Student: The target is a bacterial carboxymuconolactone decarboxylase-like domain-containing protein: MNQPSARHERGEAIFKEVFGREPRPGSYPEFLEITVDHLFGEIWARPHLSVEERELVALTAVALARTDWELRGHIGAALNLGMSREKVVEVIIQLAYYGGWPVANNGLRVAQEVFAELDNASGKDADDDK

The starting nanobody is: EVQVVESGGGLVQPGGSLRLSCAASGFTQNNMILGMAWYRQAPGNQHERVAIIIIGNKTKYRDSVKGRFTISRDNAKNTGYLQMNSLKSEDTAVYYCATTVLLLRSPEKSKAYWGQGTQVTVSS

In silico complex, binder last:
């Protein structure tokens, strides 16, 4: 119980690299365990794609699926991994040609909302500087 | 629920150094950390932001601490740090860590979570 598997430890490490926080159960803890152990500990740990490239794939998938909560999270993850805002926007622009204009317009709106919250956090605190 | 705990304060002589730690925990799948900031409040004063680090490792500092203080973050431990060098008596204050979080199921909202503070005293 206190000795997690190498797969689990690897999955947690990759999850932290991507999201900048510990994985924690939502409404179904067994699904979190699958996510950490299998998705991150096995799939994201595979060679040939970097963590950043795997995040581009995940971002694309959630934008196409129009799952806005996950999309907000993956835009944040992309930025956390060092991707520029321009790169995130460019991924979404290309999806207009593969998934249709409504997909791209929704994705750009969600990205703008995340960027605004980031700007508000950084700029608002600077404006309070005396 | 997200919790923030500061540590590392203490009494130092002018010119000395301290390293403050900010441990954040209790995040869920509905949270994305946007940034971590250090504020300070001396008796009789309003609190002021000292430094902030946001995702992508961009930092900003109050002019009075530039070159003396360094903010950093260790994602592996969900911990932020404030390295305070060349401390002056004017730096005496209670230092607070604030972690700003994007609420993923309310994308128009973010929220800051605050610790209870750690005392830093710079005196001879």
């Amino acid at each position: 119980m206190n000795q997690p598997s190498a797969r689990h430890e690897r999955g947690e490490a990759i999850f932290k690299e991507v999201f900048g926080r510990e994985p924690r159960p939502g409404s179904y803890p067994e699904f979190l365990e699958i996510t950490v152990d299998h998705l991150f500990g096995e799939i994201w740990a595979r060679p040939h794609l970097s963590v950043e490239e795997r995040e581009l794939v995940a971002l694309t998938a959630v934008a196409l699926a129009r799952t806005d909560w996950e999309l907000r999270g993956h835009i944040g993850a992309a930025l956390n991994l060092g991707m520029s805002r321009e790169k995130v926007v460019e991924v979404i622009i290309q999806l207009a040609y593969y998934g249709g204009w409504p997909v791209a317009n929704n994705g750009l709106r969600v990205a703008q909302e995340v960027f605004a919250e980031l700007d508000n956090a950084s700029g608002k605190d600077a404006d309070d500087d005396k | 629920e997200v919790q923030v705990v500061e540590s590392g304060g203490g009494l130092v002589q002018p010119g000395g150094s301290l390293r403050l730690s900010c441990a954040a925990s209790g995040f869920t799948q509905n949270n994305m950390i946007l940034g971590m900031a250090w504020y300070r409040q001396a008796p009789g004063n309003q609190h002021e932001r000292v430094a902030i680090i946001i995702i992508g490792n961009k930092t900003k500092y109050r002019d009075s601490v530039k070159g003396r203080f360094t903010i950093s973050r260790d994602n592996a431990k969900n911990t932020g740090y404030l390295q305070m060098n060349s401390l002056k008596s004017e730096d005496t204050a209670v230092y607070y860590c604030a972690t700003t979080v994007l609420l993923l199921r309310s994308p128009e909202k973010s929220k800051a979570y605050w610790g209870q503070g750690t005392q830093v005293t710079v005196s001879s």

Tutor: All structures and binding changes here are computed rather than measured, reflecting how a prediction model judges each variant's interface.

Student: Numbering each chain sequentially, would you expect the nanobody substitutions I33L/R105F to loosen its hold?

Tutor: Yes, the predicted hold loosens. I33 in CDR1 only grazes target G20 and R21, while R105 in CDR3 rests on target W69. The variant cannot be placed reliably, so neither substitution can be singled out. The starting design remains our template.

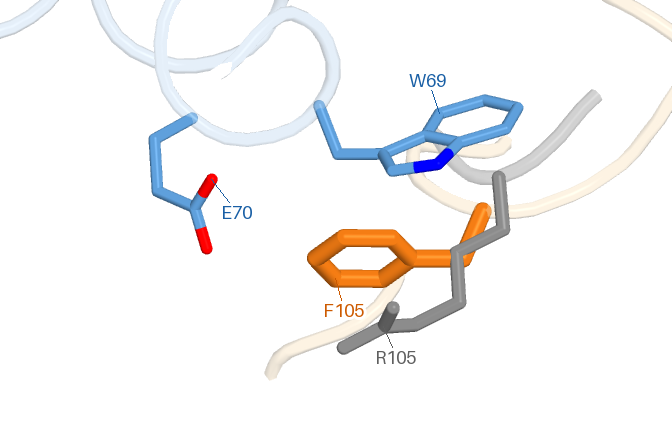
R105F near target W69 and E70, with the old side chain gray, the new one orange and target residues blue. These views use one predicted model apiece and draw its polar contacts as dashes; the text counts only contacts that most of the models share.

Student: Should I54H be avoided?

Tutor: Yes, predicted binding drops sharply. I54 in CDR2 lies against L118 and S122 on a target helix, and with histidine no dependable pose emerges. A polar ring probably suits that leucine less well than an aliphatic side chain does.

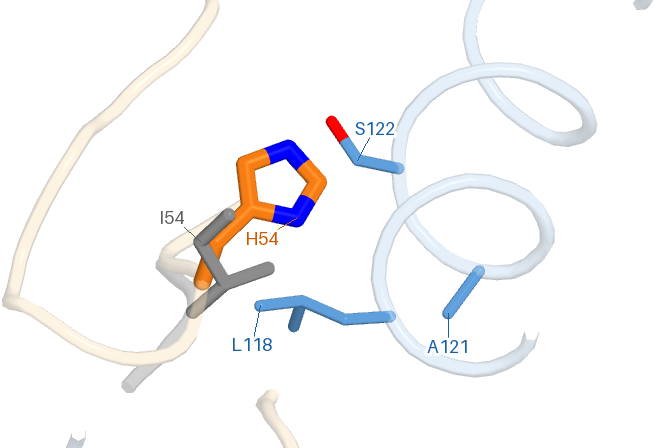
I54H laid onto the earlier pose, beside target L118, A121 and S122.

Student: What does K60S/R105Q do to binding?

Tutor: Decline, the model says. CDR2 loses K60's glancing contact with target S122 and A126, though Q105 still meets target W69. Elsewhere, binder T28 loses its backbone hydrogen bond to target R21, and binder L104 leaves target G73. Either substitution could be responsible.

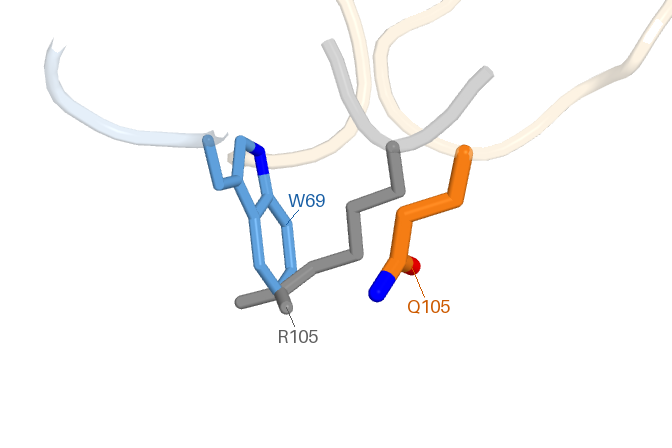
R105Q beside target W69.

Student: Would L102F/S110D be preferred over the template?

Tutor: No, the template is predicted to bind far better. In CDR3, L102 sits against target V114 and E117, and S110 hydrogen-bonds to that glutamate. The variant has no trustworthy placement. Aspartate may repel the glutamate and phenylalanine may crowd the site, but this round cannot separate those effects.

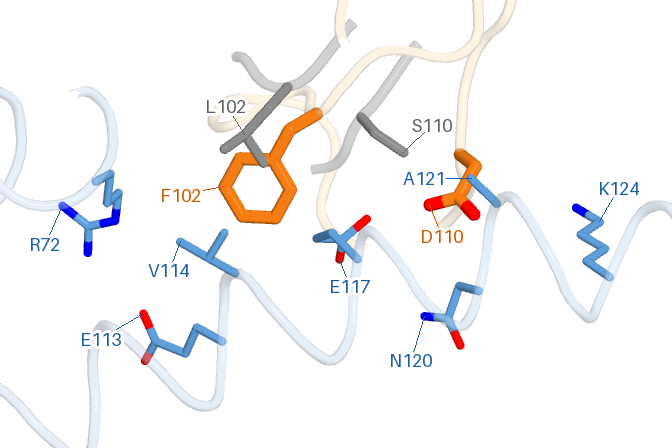
L102F/S110D laid onto the earlier pose, near target R72, V114 and E117.

Student: Would you expect M32H to weaken the grip?

Tutor: Yes, the modelled grip weakens greatly. M32 in CDR1 nestles against target F19 and G76, and the histidine variant finds no convincing pose. This largely nonpolar patch probably offers little to satisfy histidine's ring nitrogens.

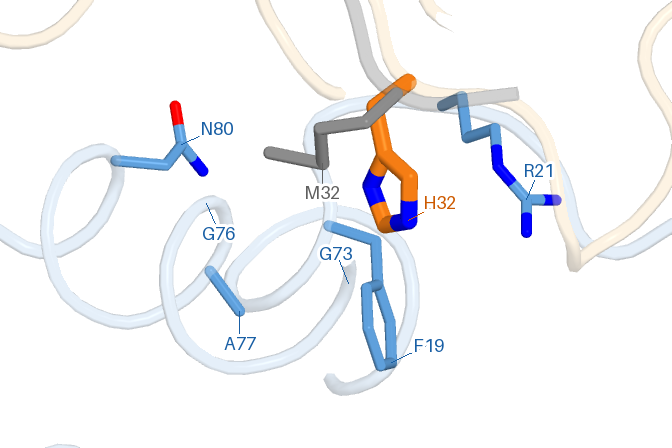
M32H laid onto the earlier pose, near target F19, G76, A77 and N80.

Student: Is P107Q something to avoid?

Tutor: Not necessarily; it is predicted to be neutral. Neither proline nor glutamine makes a lasting target contact from this CDR3 position, which may explain the tolerance. The template keeps proline.

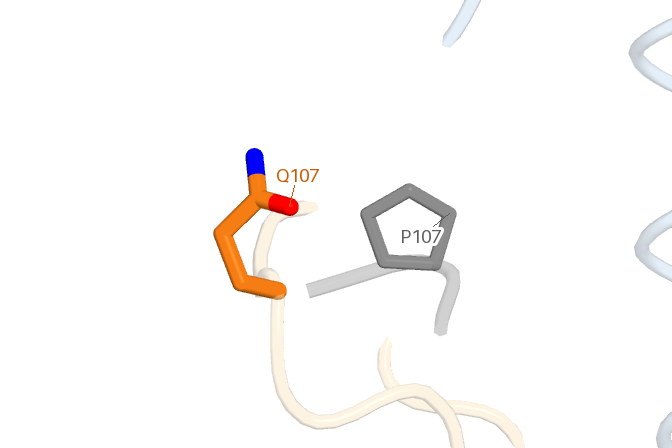
P107Q, with the old binder laid onto the new pose and no target residue close enough to draw.

Student: Give me a verdict on the effect of L102N.

Tutor: Decline, by prediction. Leucine's packing against target V114 and E117 gives way to an uncertain pose. Asparagine is similar in size but polar, so it likely makes a poorer partner for valine and the glutamate's carbon stem.

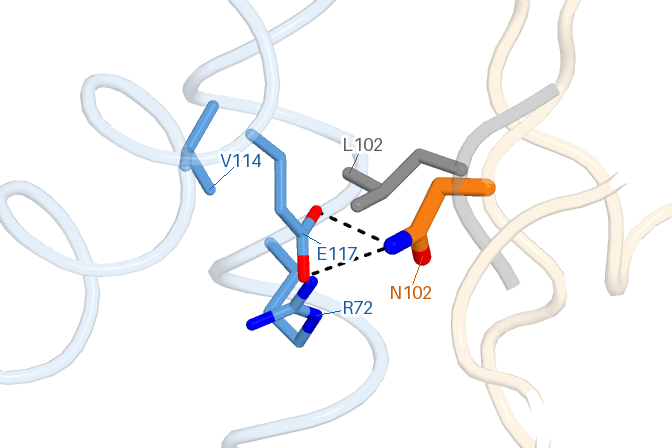
L102N near target R72, V114 and E117.

Student: Would Q29A engage the target better than the template?

Tutor: Yes, it is predicted to bind better. Q29 in CDR1 leans on target G26, whereas alanine only brushes target R21, R24, P25 and G26. Binder T28 also loses its backbone hydrogen bond to target R21, so the contacts do not explain the gain. Q29A joins the template.

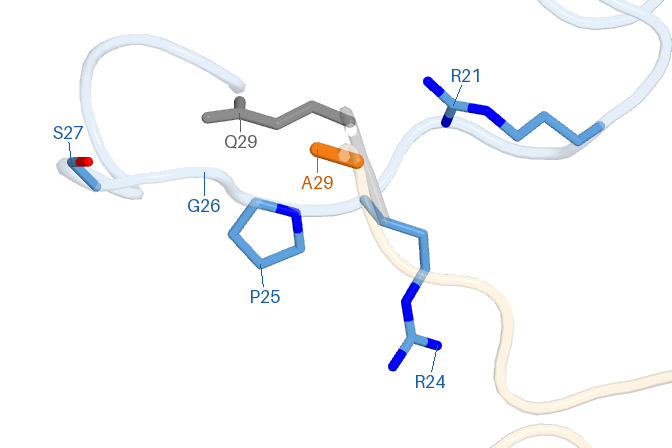
Q29A near target R21, R24, P25 and G26.

Student: Would T28Y loosen the hold?

Tutor: Yes, it loosens in the model. T28 in CDR1 skims target R21 and R24, while the larger tyrosine skims only R24. In CDR3, a backbone hydrogen bond to target R72 shifts from L104 to L103, and L102 gains contact with that arginine. These exchanges give no clear cause.

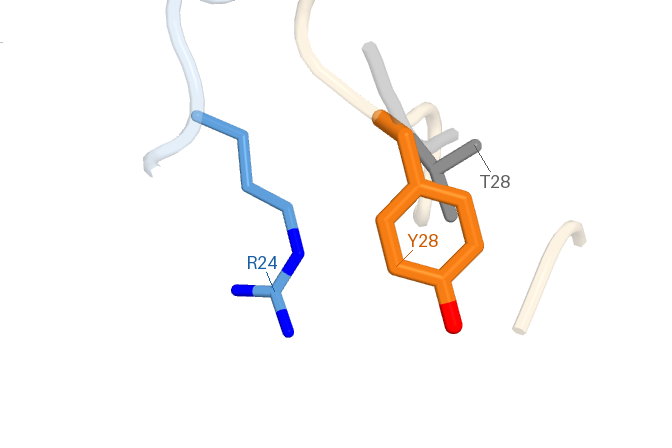
T28Y beside target R24.

Student: Should a designer avoid I54G?

Tutor: Yes, computed binding falls steeply, and the pose becomes unreliable. Glycine removes the side chain facing target L118 and S122 and may make CDR2 floppier. Together with I54H, this suggests a need for aliphatic bulk here.

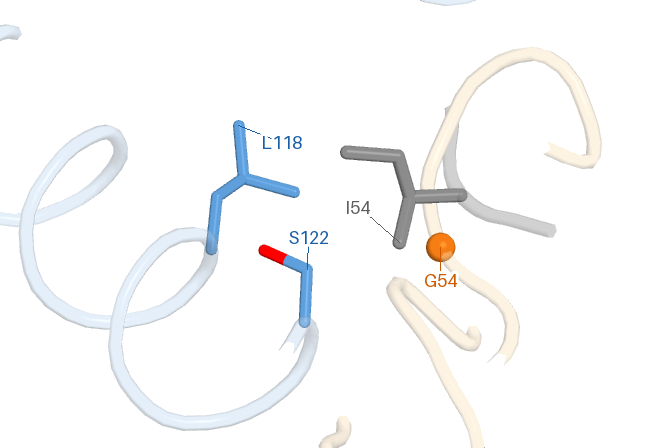
I54G near target L118 and S122.

Student: How would you sum up G56P?

Tutor: Improvement, as predicted. G56 in CDR2 hardly reaches target L79 and N80, while proline settles against target N80 and G82. Binder M32 also gains contact with target N80, binder L102 meets target R72, and binder K60 hydrogen-bonds to target S122. Proline plausibly adds surface while stiffening the loop. The template now carries Q29A/G56P.

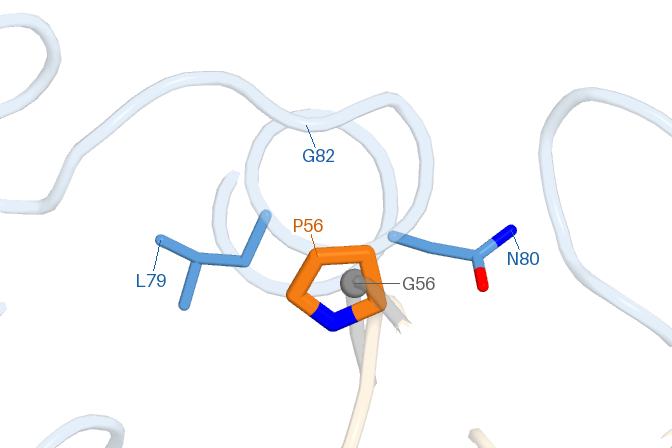
G56P beside target L79, N80 and G82.

Student: Is I52M/R105A preferable to that template?

Tutor: No, the template is expected to bind better. I52 in CDR2 lightly touches target A121 and S122; methionine presses on that serine, but binder K60 loses its hydrogen bond to it. A105 still contacts target W69. The lost bond or the shorter side chain at 105 could account for the decline.

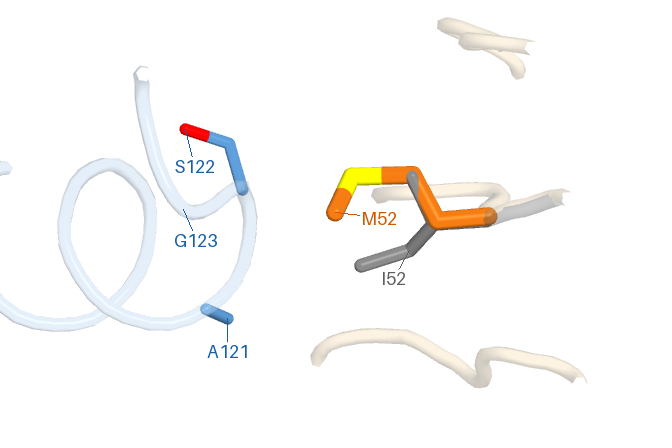
I52M near target A121, S122 and G123.

Student: Do you expect a looser hold from L104I/R105P?

Tutor: Yes, the computed hold is looser. Binder L104 lies on target R72 and G73, while isoleucine meets target W69 and R72. P105 keeps contact with that tryptophan, and binder F27 gains a backbone hydrogen bond to target R24. Altered branching or proline's rigidity may fit CDR3 less well.

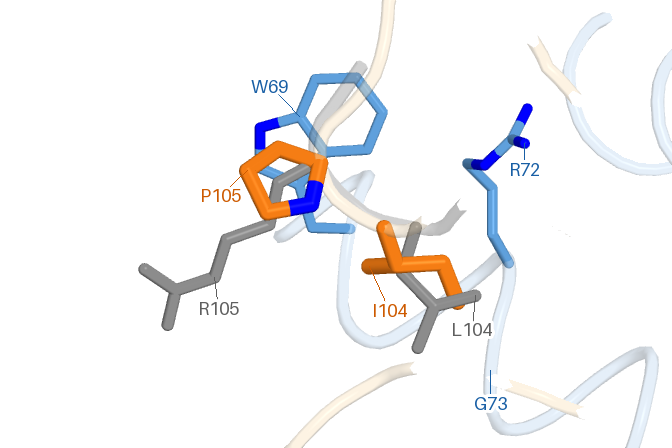
L104I/R105P near target W69, R72 and G73.

Student: Should I55S/L102W be avoided?

Tutor: Yes, predicted binding drops a long way, leaving no credible pose. I55 in CDR2 touches target L79, N80 and L118, and binder L102 touches target R72, V114 and E117. Serine may give up hydrophobic packing and tryptophan may be too large, but their shares are unknown.

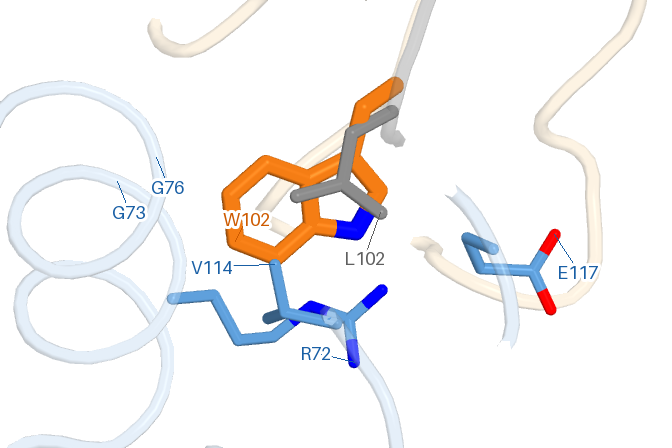
L102W laid onto the earlier pose, near target R72, V114 and E117.

Student: What verdict describes I55W?

Tutor: Decline, and the predicted loss is large. Isoleucine fits against target L79, N80 and L118, whereas the tryptophan variant cannot be positioned with confidence. Both are hydrophobic, so size and shape probably matter too.

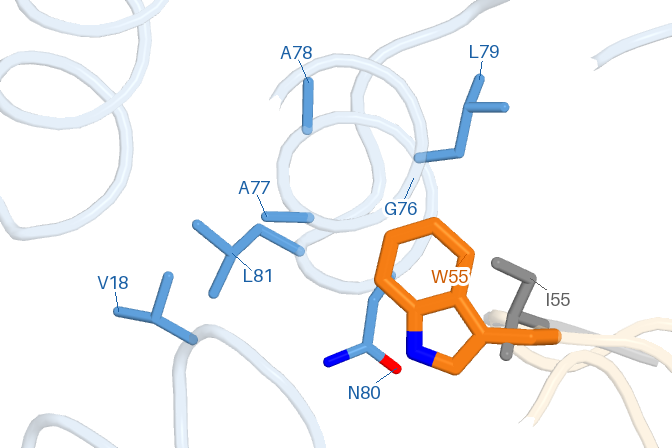
I55W laid onto the earlier pose, near target G76, L79 and N80.

Student: Would you choose M32F/L34F over the template?

Tutor: Yes, it binds better in the model. In CDR1, F32 keeps methionine's contacts with target F19, G76 and N80 and adds A77. F34 keeps target L118 and trades E117 for A121. A backbone hydrogen bond to target R21 passes from binder N31 to T28. Binder I54 takes over target L118 from I55, which gains target G76, and binder P56 leaves target N80. The nonpolar rings may cover these helices more fully, though neither earns separate credit. Both enter the template.

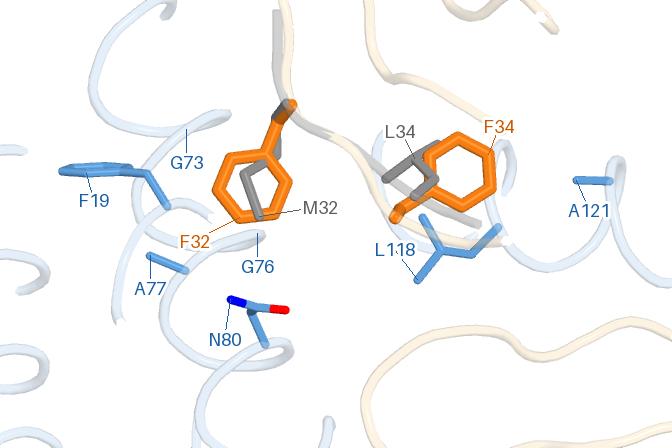
M32F/L34F near target F19, G76, A77, N80, L118 and A121.

Student: Would P56G loosen this template's hold?

Tutor: Yes, the predicted hold is far weaker. Proline now rests on target L79 and G82, while glycine makes no persistent contact. Binder R73 and N75 lose hydrogen bonds to target N80, and binder K58 loses one to target S122, although binder I54 gains contact with that serine. As with G56P, proline appears to help position its surroundings, and it stays.

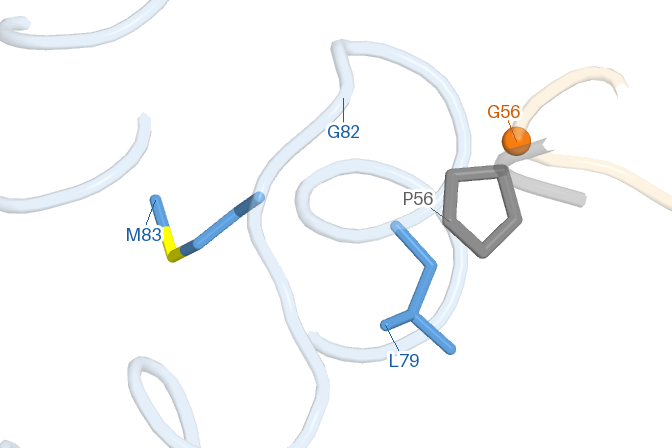
P56G near target L79, G82 and M83.

Student: Is K60T/L104Q one to avoid?

Tutor: Yes, modelled binding falls heavily, with no reliable pose. Binder K60 only grazes target S122 here, while binder L104 lies against target R72 and G73. Making that leucine polar is a plausible cause, but K60T may contribute.

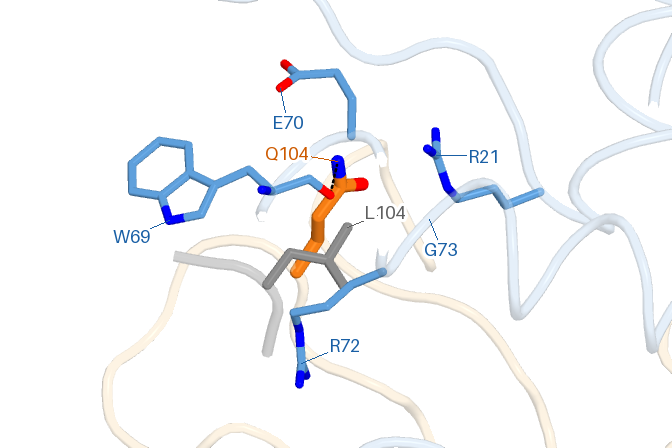
L104Q near target W69, R72 and G73.

Student: Which design ranks highest overall?

Tutor: The Q29A/M32F/L34F/G56P variant is predicted to bind far better than the start, with moderate confidence in its interface. Its sequence is: EVQVVESGGGLVQPGGSLRLSCAASGFTANNFIFGMAWYRQAPGNQHERVAIIIIPNKTKYRDSVKGRFTISRDNAKNTGYLQMNSLKSEDTAVYYCATTVLLLRSPEKSKAYWGQGTQVTVSS

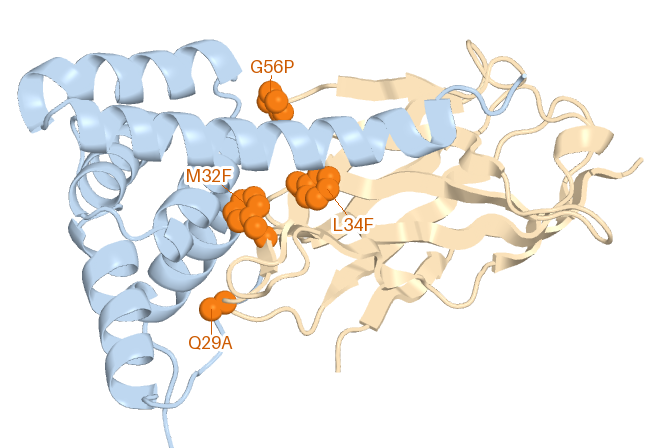
The final complex, with the target pale blue, the binder pale orange and side chains that differ from the start as orange spheres.

Student: What does this target want from a binder?

Tutor: The predictions favor well-fitted nonpolar side chains against its helices. On the binder, that means phenylalanines at 32 and 34 as a pair, isoleucines at 54 and 55, and leucine at 102 and probably 104. They also favor proline at 56, beside target L79 and G82, and alanine over glutamine at 29, for unclear reasons.

Around that core, binder R73 and N75 hydrogen-bond to target N80, binder S110 hydrogen-bonds to target E117, and binder R105 rests on target W69, though no round changes any of these alone. The predictions disfavor histidine at binder positions 32 and 54, asparagine at 102, glycine at 54 and 56, tryptophan at 55 and tyrosine at 28.